Interviewer: The target is the outer membrane lipoprotein Blc from Alphaproteobacteria.

Target sequence: MKKRQTFVIAAAILALAGCSTFEAGPVGNRAVPEPAKAVEVDRYLGRWYELARYEAGFQKDCEGVTADYSLTEPGQIKVVNSCLKGSLQGKSERATGKAKVVDGSQNAKLRVSFFGPFYGDYWVLDHAEDYSWSIVGEPSGRYLWLLHRQSNPGSATLSRMKARAAELGYDVGLLRVTQQPAS

Starting binder: QEYEIAAIFSNPEVLAAFLEYFGEFLQEHLGDGNPDGLSEENREELESARWFLRSVMEDMADQ

This is the structural model for those sequences.
């Protein structure tokens, strides 16, 4: 039974991987800088609204995107990602994961998992001194998130965050703007 | 034991761990066909696993 179940799952994954219509997203930054700014974890917790992102398969059709971070133990963070599929009137989807701070990173690097022991990188590349905004990437340069404490902070704020992402080496033309409720 | 998501399709030991862990997850949540497995907590775990699987599929296309 166990070997059959493993074979069926492997075959399904391999069949999906062989589909010629599935393509990886482009690399928007080939030289993602190491985070250079310390993060105070307690000030980073709470809710973030996604203003813009590089399109990612796990967020396909997501609007109204939020991430909620809460501390479970020192250095251990509960992550709740939520979105509305297709439009702000769409069905709510949620994913709950866990994160831990990378020692020696001044808390600017997290390791995030939404399933079992499988982790990916989460790098806070820059943030406002008052923690009103955050620019999040990871080493491959295929993912980028512009996060803000307000769902609609205004076009001038979004333009400044895009300019900062460009200074960090990102192709800002690959960003898609995420729809958010008016507040 | 922790694994890199990006190594699932480039490291045979990571792939084997993924297949075993995902197979056990499916057995636990879908294996008996019982509607009781559709609790709100079970739905959240399935949704989180779906988000993860999408990430794995995207990484696989990059290989």
């Amino acid at each position: 039974m166990k070997k059959r179940q493993t074979f069926v799952i492997a075959a399904a994954i391999l069949a999906l991987a062989g589909c010629s219509t599935f393509e990886a997203g482009p690399v928007g930054n080939r030289a993602v800088p190491e985070p250079a700014k310390a993060v105070e974890v307690d000030r980073y917790l709470g809710r973030w609204y996604e203003l813009a992102r590089y399109e990612a398969g796990f967020q396909k059709d997501c609007e109204g995107v939020t991430a909620d971070y809460s501390l479970t133990e020192p250095g251990q963070i509960k992550v709740v990602n939520s979105c509305l599929k297709g439009s702000l009137q769409g069905k709510s989807e949620r994913a709950t994961g866990k994160a831990k701070v990378v020692d020696g990173s001044q808390n600017a690097k997290l390791r995030v998992s939404f399933f079992g022991p499988f982790y990916g990188d989460y790098w806070v590349l820059d943030h406002a001194e008052d923690y009103s905004w955050s620019i999040v990437g990871e080493p491959s340069g295929r993912y980028l998130w512009l996060l803000h404490r307000q769902s609609n902070p205004g076009s001038a704020t979004l333009s400044r965050m895009k300019a900062r992402a460009a200074e960090l080496g990102y192709d800002v033309g690959l960003l898609r703007v995420t729809q958010q409720p008016a507040s | 034991q922790e694994y890199e998501i990006a190594a699932i399709f480039s490291n045979p030991e990571v792939l084997a761990a993924f297949l075993e862990y995902f197979g056990e997850f499916l057995q636990e949540h879908l294996g008996d066909g019982n509607p009781d497995g559709l609790s709100e907590e079970n739905r959240e775990e399935l949704e989180s696993a779906r988000w993860f699987l999408r990430s794995v599929m995207e990484d696989m296309a990059d290989q």

Designer: All structures and binding effects here are computed estimates that only experiments could confirm.

Interviewer: Binder Met57 rests against target Phe22. What does Met57Leu do?

Designer: It is predicted to be harmless. Leucine keeps that contact, so either hydrophobic side chain seems to serve. The baseline keeps methionine.

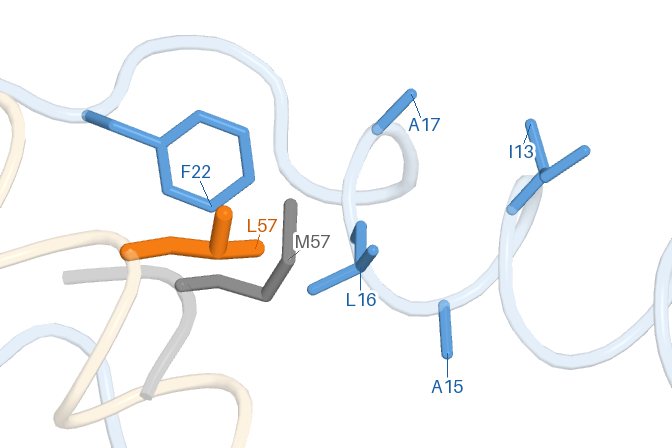
Met57Leu near target Phe22, with the old side chain gray, the new one orange and target residues blue. These views use one predicted model apiece and draw its polar contacts as dashes; the discussion ignores those that don't recur across predictions.

Interviewer: Binder Ala17 only grazes target Phe118. What about Ala17Tyr?

Designer: The calculation disfavors it and finds no reliable binding pose. A large ring may not fit where a methyl group sat.

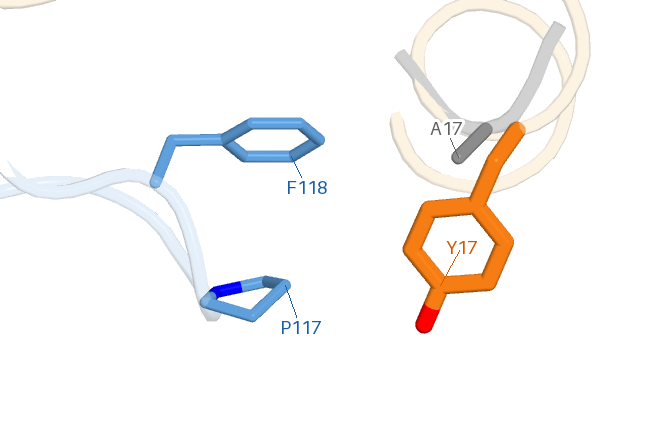
Ala17Tyr beside target Pro117 and Phe118.

Interviewer: Next come Glu4Leu and Gln27Asn. Binder Glu4 forms a salt bridge with target Arg111, close to the like-charged Asp121, while binder Gln27 brushes target Gln5.

Designer: The pair is predicted to impair binding severely, and the pose becomes uncertain. Leucine may suit that charged neighborhood poorly, but the two effects cannot be separated.

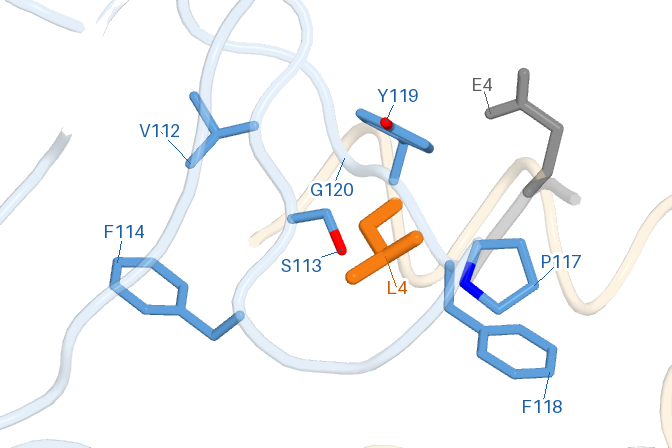
Glu4Leu, laid onto the earlier pose, near target Phe118, Tyr119 and Gly120.

Interviewer: And Ala17Trp with Glu58Leu? Binder Ala17 lies just beside target Phe118. Binder Glu58 touches target Ala56 and hydrogen-bonds to target Tyr143 and the Gly57 backbone.

Designer: This variant is predicted to be harmful, with no dependable pose. Bulk at 17 is again a suspect, although leucine also cannot make the glutamate's hydrogen bonds.

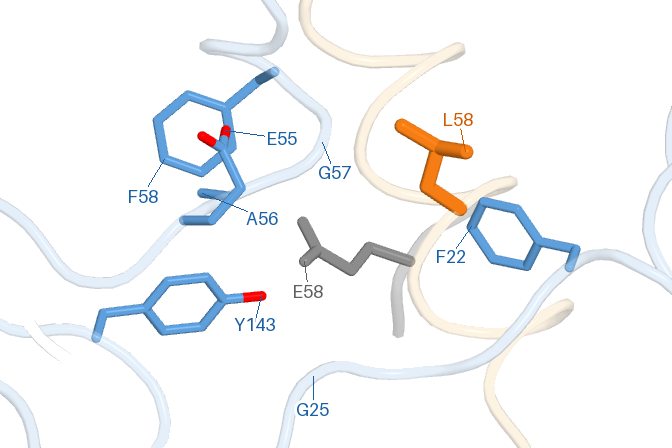
Glu58Leu, laid onto the earlier pose, near target Ala56, Gly57 and Tyr143.

Interviewer: Take Tyr3Glu with Arg54Tyr. Binder Tyr3 lies against target Pro117 and Phe118, with backbone hydrogen bonds to Pro117 and Tyr119. Binder Arg54 touches target Phe58 and pairs with Glu93, near the like-charged Lys85.

Designer: It is strongly disfavored by the calculation, and no pose is trustworthy. Putting a charge on a hydrophobic patch or removing a salt bridge could each be responsible.

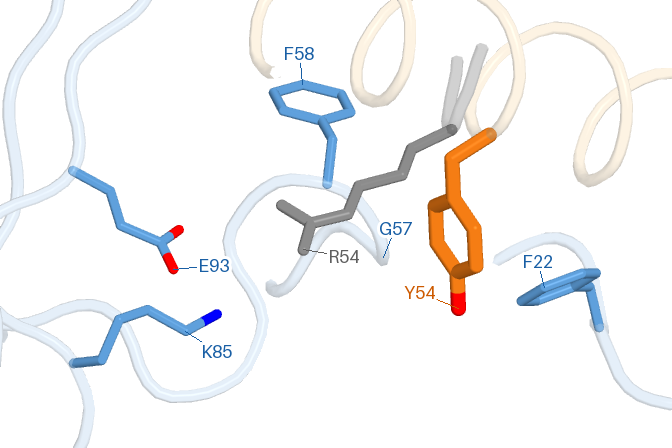
Arg54Tyr among target Phe58, Lys85 and Glu93.

Interviewer: Binder Asp62 touches target Ala24 and forms a salt bridge with Arg142. How does Asp62Glu fare?

Designer: It is predicted to be harmless. The longer acid keeps both partners, so length seems unimportant here. The baseline is still the starting design.

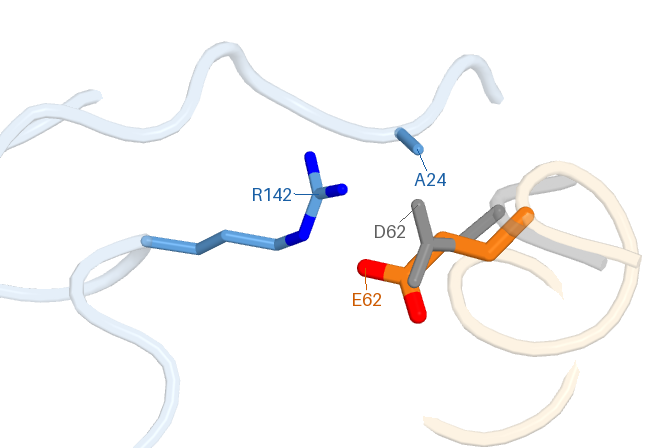
Asp62Glu with target Ala24 and Arg142.

Interviewer: Binder Trp51, in the third helix, contacts target Phe58, Gln59, Asn81 and Ala95. What happens with Trp51Phe?

Designer: This is predicted to improve binding and becomes the baseline. Phenylalanine keeps target Phe58 and Ala95, trading the polar Gln59 and Asn81 for Phe114. The smaller, wholly nonpolar ring probably nests better between the target's aromatics. Binder Glu47 also no longer sits near the like-charged target Glu93.

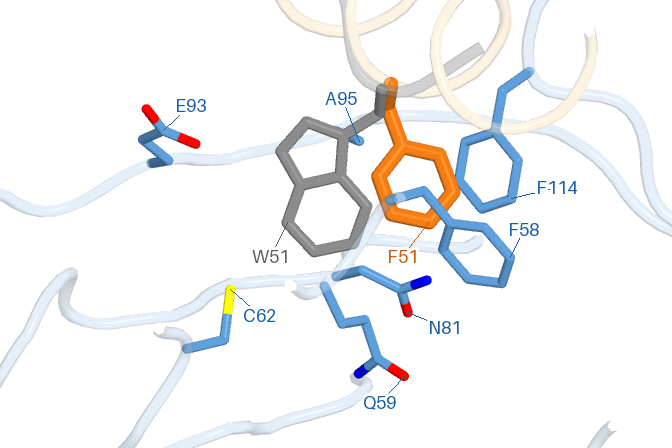
Trp51Phe among target Phe58, Ala95 and Phe114.

Interviewer: Binder Ile5 sits against target Phe118 and Tyr119, and their backbones hydrogen-bond at Tyr119. What of Ile5Leu?

Designer: The calculation is indifferent, so isoleucine stays. Leucine loses the packing against target Tyr119 but retains Phe118 and the backbone bond, which may be enough.

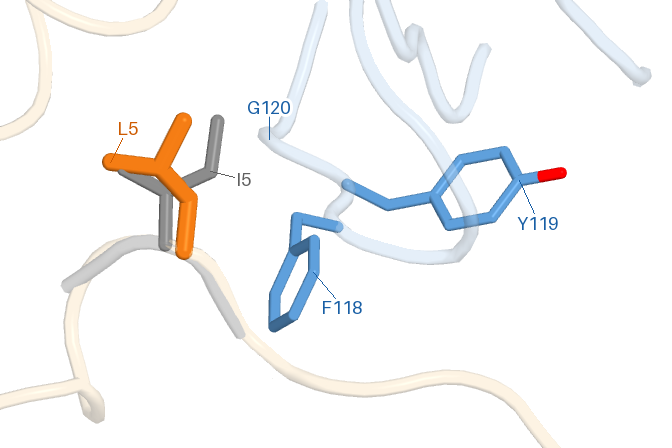
Ile5Leu beside target Phe118 and Tyr119.

Interviewer: Now Ser10Asp, Ser48Asn and Ala49Leu. Binder Ser10 has no lasting contact, Ser48 hydrogen-bonds to the backbone of target Thr96, and Ala49 touches target Phe115.

Designer: The calculation favors this set, and all three enter the baseline. The pose shifts. Binder Asn48 bonds to the backbones of both target Thr96 and Phe114, plausibly because its amide can donate and accept hydrogen bonds. Binder Leu49 offers target Phe115 a larger hydrophobic surface, and binder Ile5 and Phe18 now reach that ring too. Binder Asp10 has no steady partner. No single mutation can take the credit.

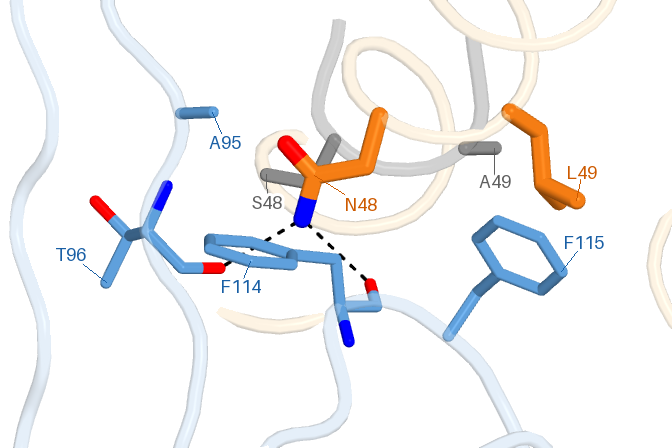
Ser48Asn and Ala49Leu near target Thr96, Phe114 and Phe115.

Interviewer: Binder Met60 hardly reaches target Thr21. What does Met60Leu give?

Designer: It is predicted to be very harmful. Leucine merely brushes target Ser20, and such faint contacts don't explain the loss.

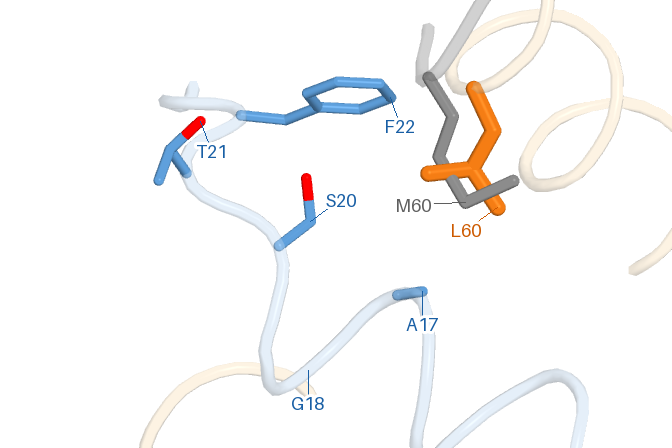
Met60Leu near target Ser20 and Thr21.

Interviewer: Suppose Ile5Leu, Ala6Met and Met60Leu come together. Binder Ile5 now contacts target Phe115, Phe118 and Tyr119, Ala6 has no steady partner, and Met60 skims target Thr21.

Designer: The combination is predicted to be helpful and becomes the baseline. Binder Leu5 keeps target Phe115, Phe118 and its backbone bond, Met6 just reaches target Tyr143, and Leu60 settles against target Gly18. Ala6Met is the only newcomer, which makes it a tempting explanation, but it is not isolated. The effect of Leu60 evidently depends on context.

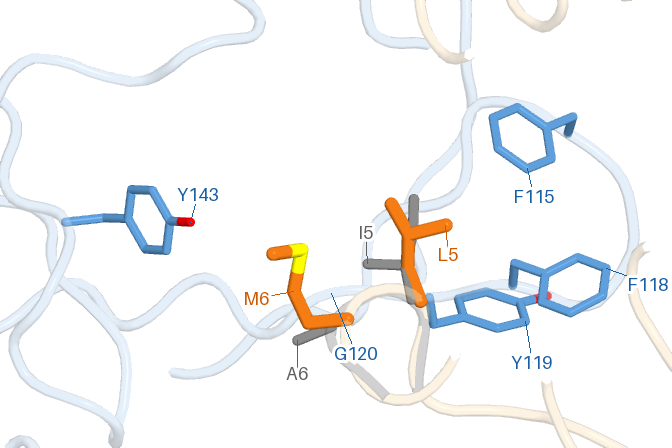
Ile5Leu and Ala6Met near target Phe115, Phe118, Tyr119 and Tyr143.

Interviewer: How about Leu30Ser, Asp59Gln and Leu60Ser? Binder Leu30 makes a backbone hydrogen bond to target Gln5, Asp59 touches target Phe22, and Leu60 rests on target Gly18.

Designer: They are predicted to impair binding greatly, leaving no credible pose. Replacing two leucines with small polar residues may weaken packing at the interface or within the binder, though Gln59 could contribute.

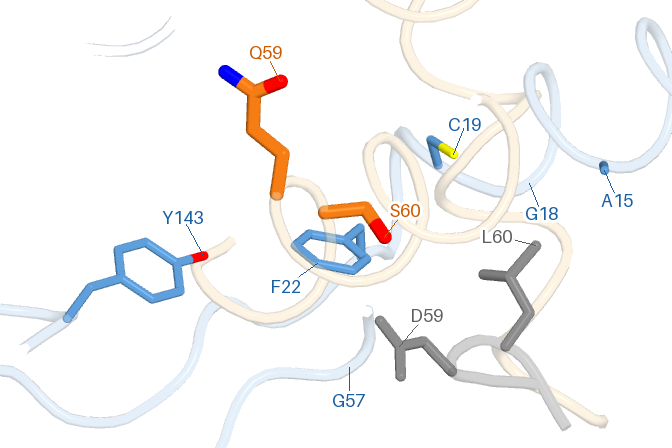
Asp59Gln and Leu60Ser, laid onto the earlier pose, near target Gly18 and Phe22.

Interviewer: Consider Glu24Lys with Leu53Tyr. Binder Glu24 has no steady target contact, and Leu53 only grazes target Ala12.

Designer: The pair is favored by the calculation and is carried forward. Neither new side chain holds a target contact, but the pose shifts: binder Leu5 gains target Phe114 and Tyr119, and binder Met6 gains target Phe58. The benefit is probably indirect, through how the helices sit.

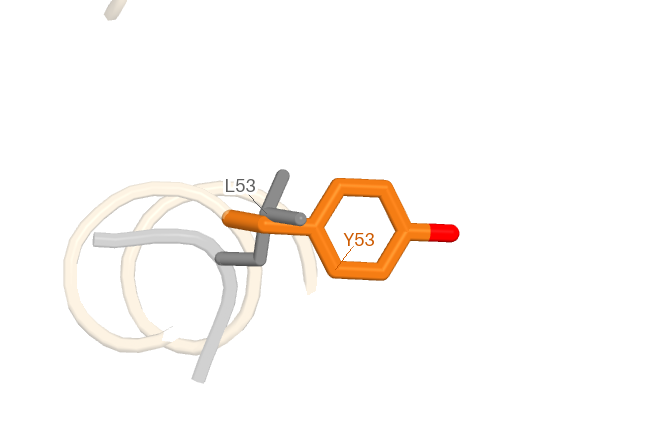
Leu53Tyr, with the old binder laid onto the new pose and no target residue close enough to draw.

Interviewer: What about Glu4Asp with Leu46Tyr? Binder Glu4 still pairs with target Arg111 near Asp121, and binder Leu46 makes no lasting contact.

Designer: The predicted effect is neutral, and the baseline stands. Binder Tyr46 finds no partner, while Asp4 loses the salt bridge and only brushes target Tyr119. Leaving the repulsive target Asp121 may offset that loss.

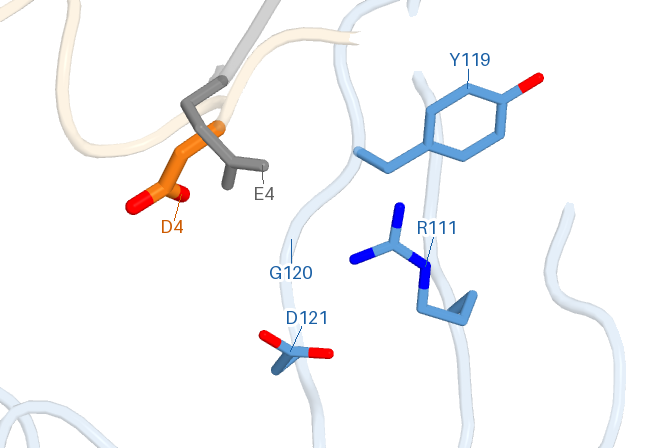
Glu4Asp near target Arg111, Tyr119 and Asp121.

Interviewer: Then Asn34Asp, Pro35Val and Ser55Ala. Binder Asn34 and Pro35 lie in a loop without steady target contacts, and Ser55 lightly touches target Gly57 and Phe58.

Designer: These are predicted to be harmless and are not kept. Their contacts are unchanged, which suggests they contribute little to the interface.

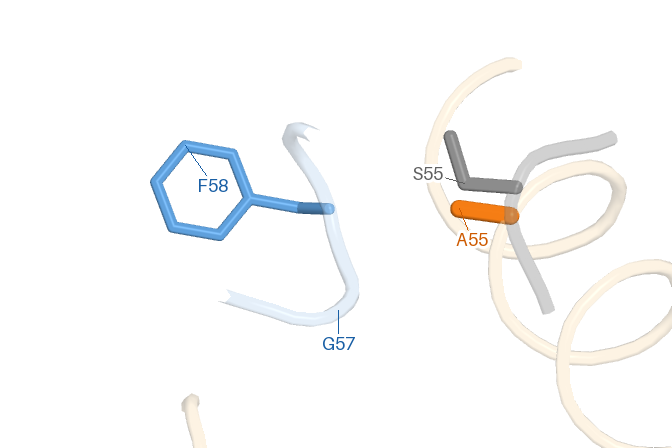
Ser55Ala beside target Gly57 and Phe58.

Interviewer: Take Glu4Asp, Met6Ser and Leu49Met. Binder Glu4 pairs with target Arg111, Met6 lies against target Phe58 and Tyr143, and Leu49 meets target Phe115.

Designer: The calculation disfavors this heavily. The pose shifts, and binder Asp4 stays near target Asp121 without its salt bridge. Binder Met49 keeps target Phe115, but Ser6 loses both aromatic partners, and Leu5 loses its packing on target Phe114 and Tyr119. The missing hydrophobic reach at 6 is a likely cause, though not an isolated one.

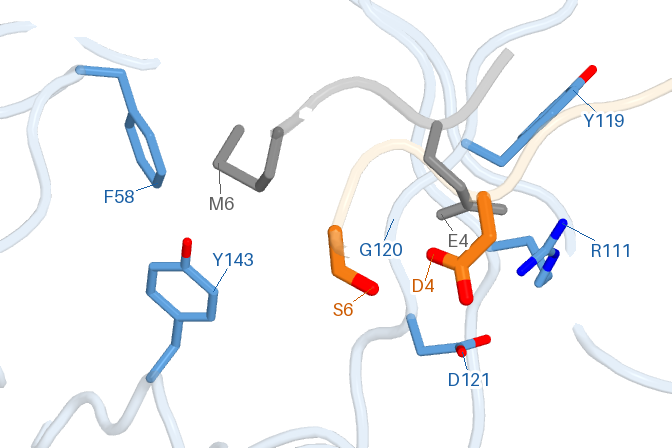
Glu4Asp and Met6Ser near target Phe58, Arg111, Asp121 and Tyr143.

Interviewer: And Glu4Asp alone, at that same binder position beside target Arg111 and Asp121?

Designer: It is predicted to be harmless, and glutamate stays. Aspartate again just skims target Tyr119, so the salt bridge appears dispensable. That points to Met6Ser, Leu49Met or the combination as the previous variant's problem.

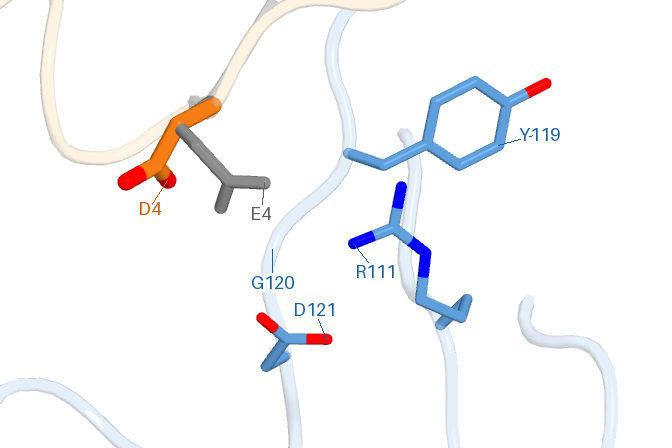
Glu4Asp alone, near target Arg111, Tyr119 and Asp121.

Interviewer: Which design comes out best overall?

Designer: The one carrying Ile5Leu, Ala6Met, Ser10Asp, Glu24Lys, Ser48Asn, Ala49Leu, Trp51Phe, Leu53Tyr and Met60Leu. It is predicted to bind far better than the start, with a confidently modelled interface.

Final binder: QEYELMAIFDNPEVLAAFLEYFGKFLQEHLGDGNPDGLSEENREELENLRFFYRSVMEDLADQ

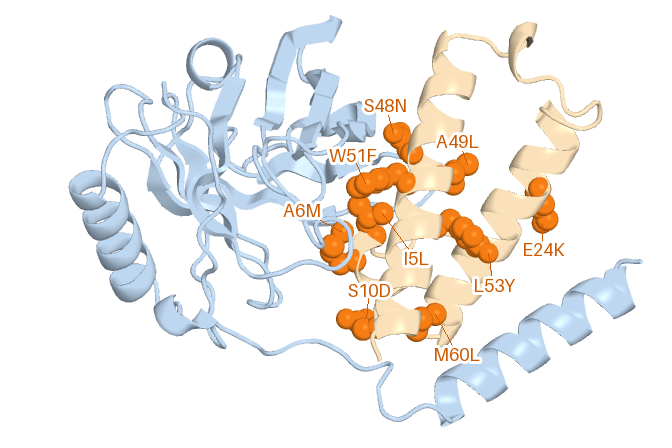
The final complex, with the target pale blue, the binder pale orange and the changed side chains as orange spheres.

Interviewer: What does this target want from a binder?

Designer: The predictions favor hydrophobic cover for its aromatic loops. Binder Tyr3, Leu5, Ile8, Phe18, Tyr21, Leu49 and Phe52 surround the target stretch from Phe114 to Tyr119, while binder Met6, Phe9 and Phe51 meet target Phe58. Phenylalanine is preferred to tryptophan at 51, and a long nonpolar chain seems to suit 6.

The target's backbone supplies polar anchors. Binder positions 3 and 5 bond to it through their own backbones, and an amide at binder 48 bridges target Thr96 and Phe114. Complementary charges ring this patch, including binder Arg54 with target Glu93 and binder Glu58 with target Lys85, although the bridge from binder Glu4 appears optional.

The calculations argue against large rings at binder 17. Less certainly, since these mutations come in groups, they discourage serine at 6, 30 or 60, leucine at 4 or 58, and giving up Tyr3 or Arg54. They also favor judging position 60 together with the rest of the binder, because the same leucine appears in both a large predicted loss and a predicted gain.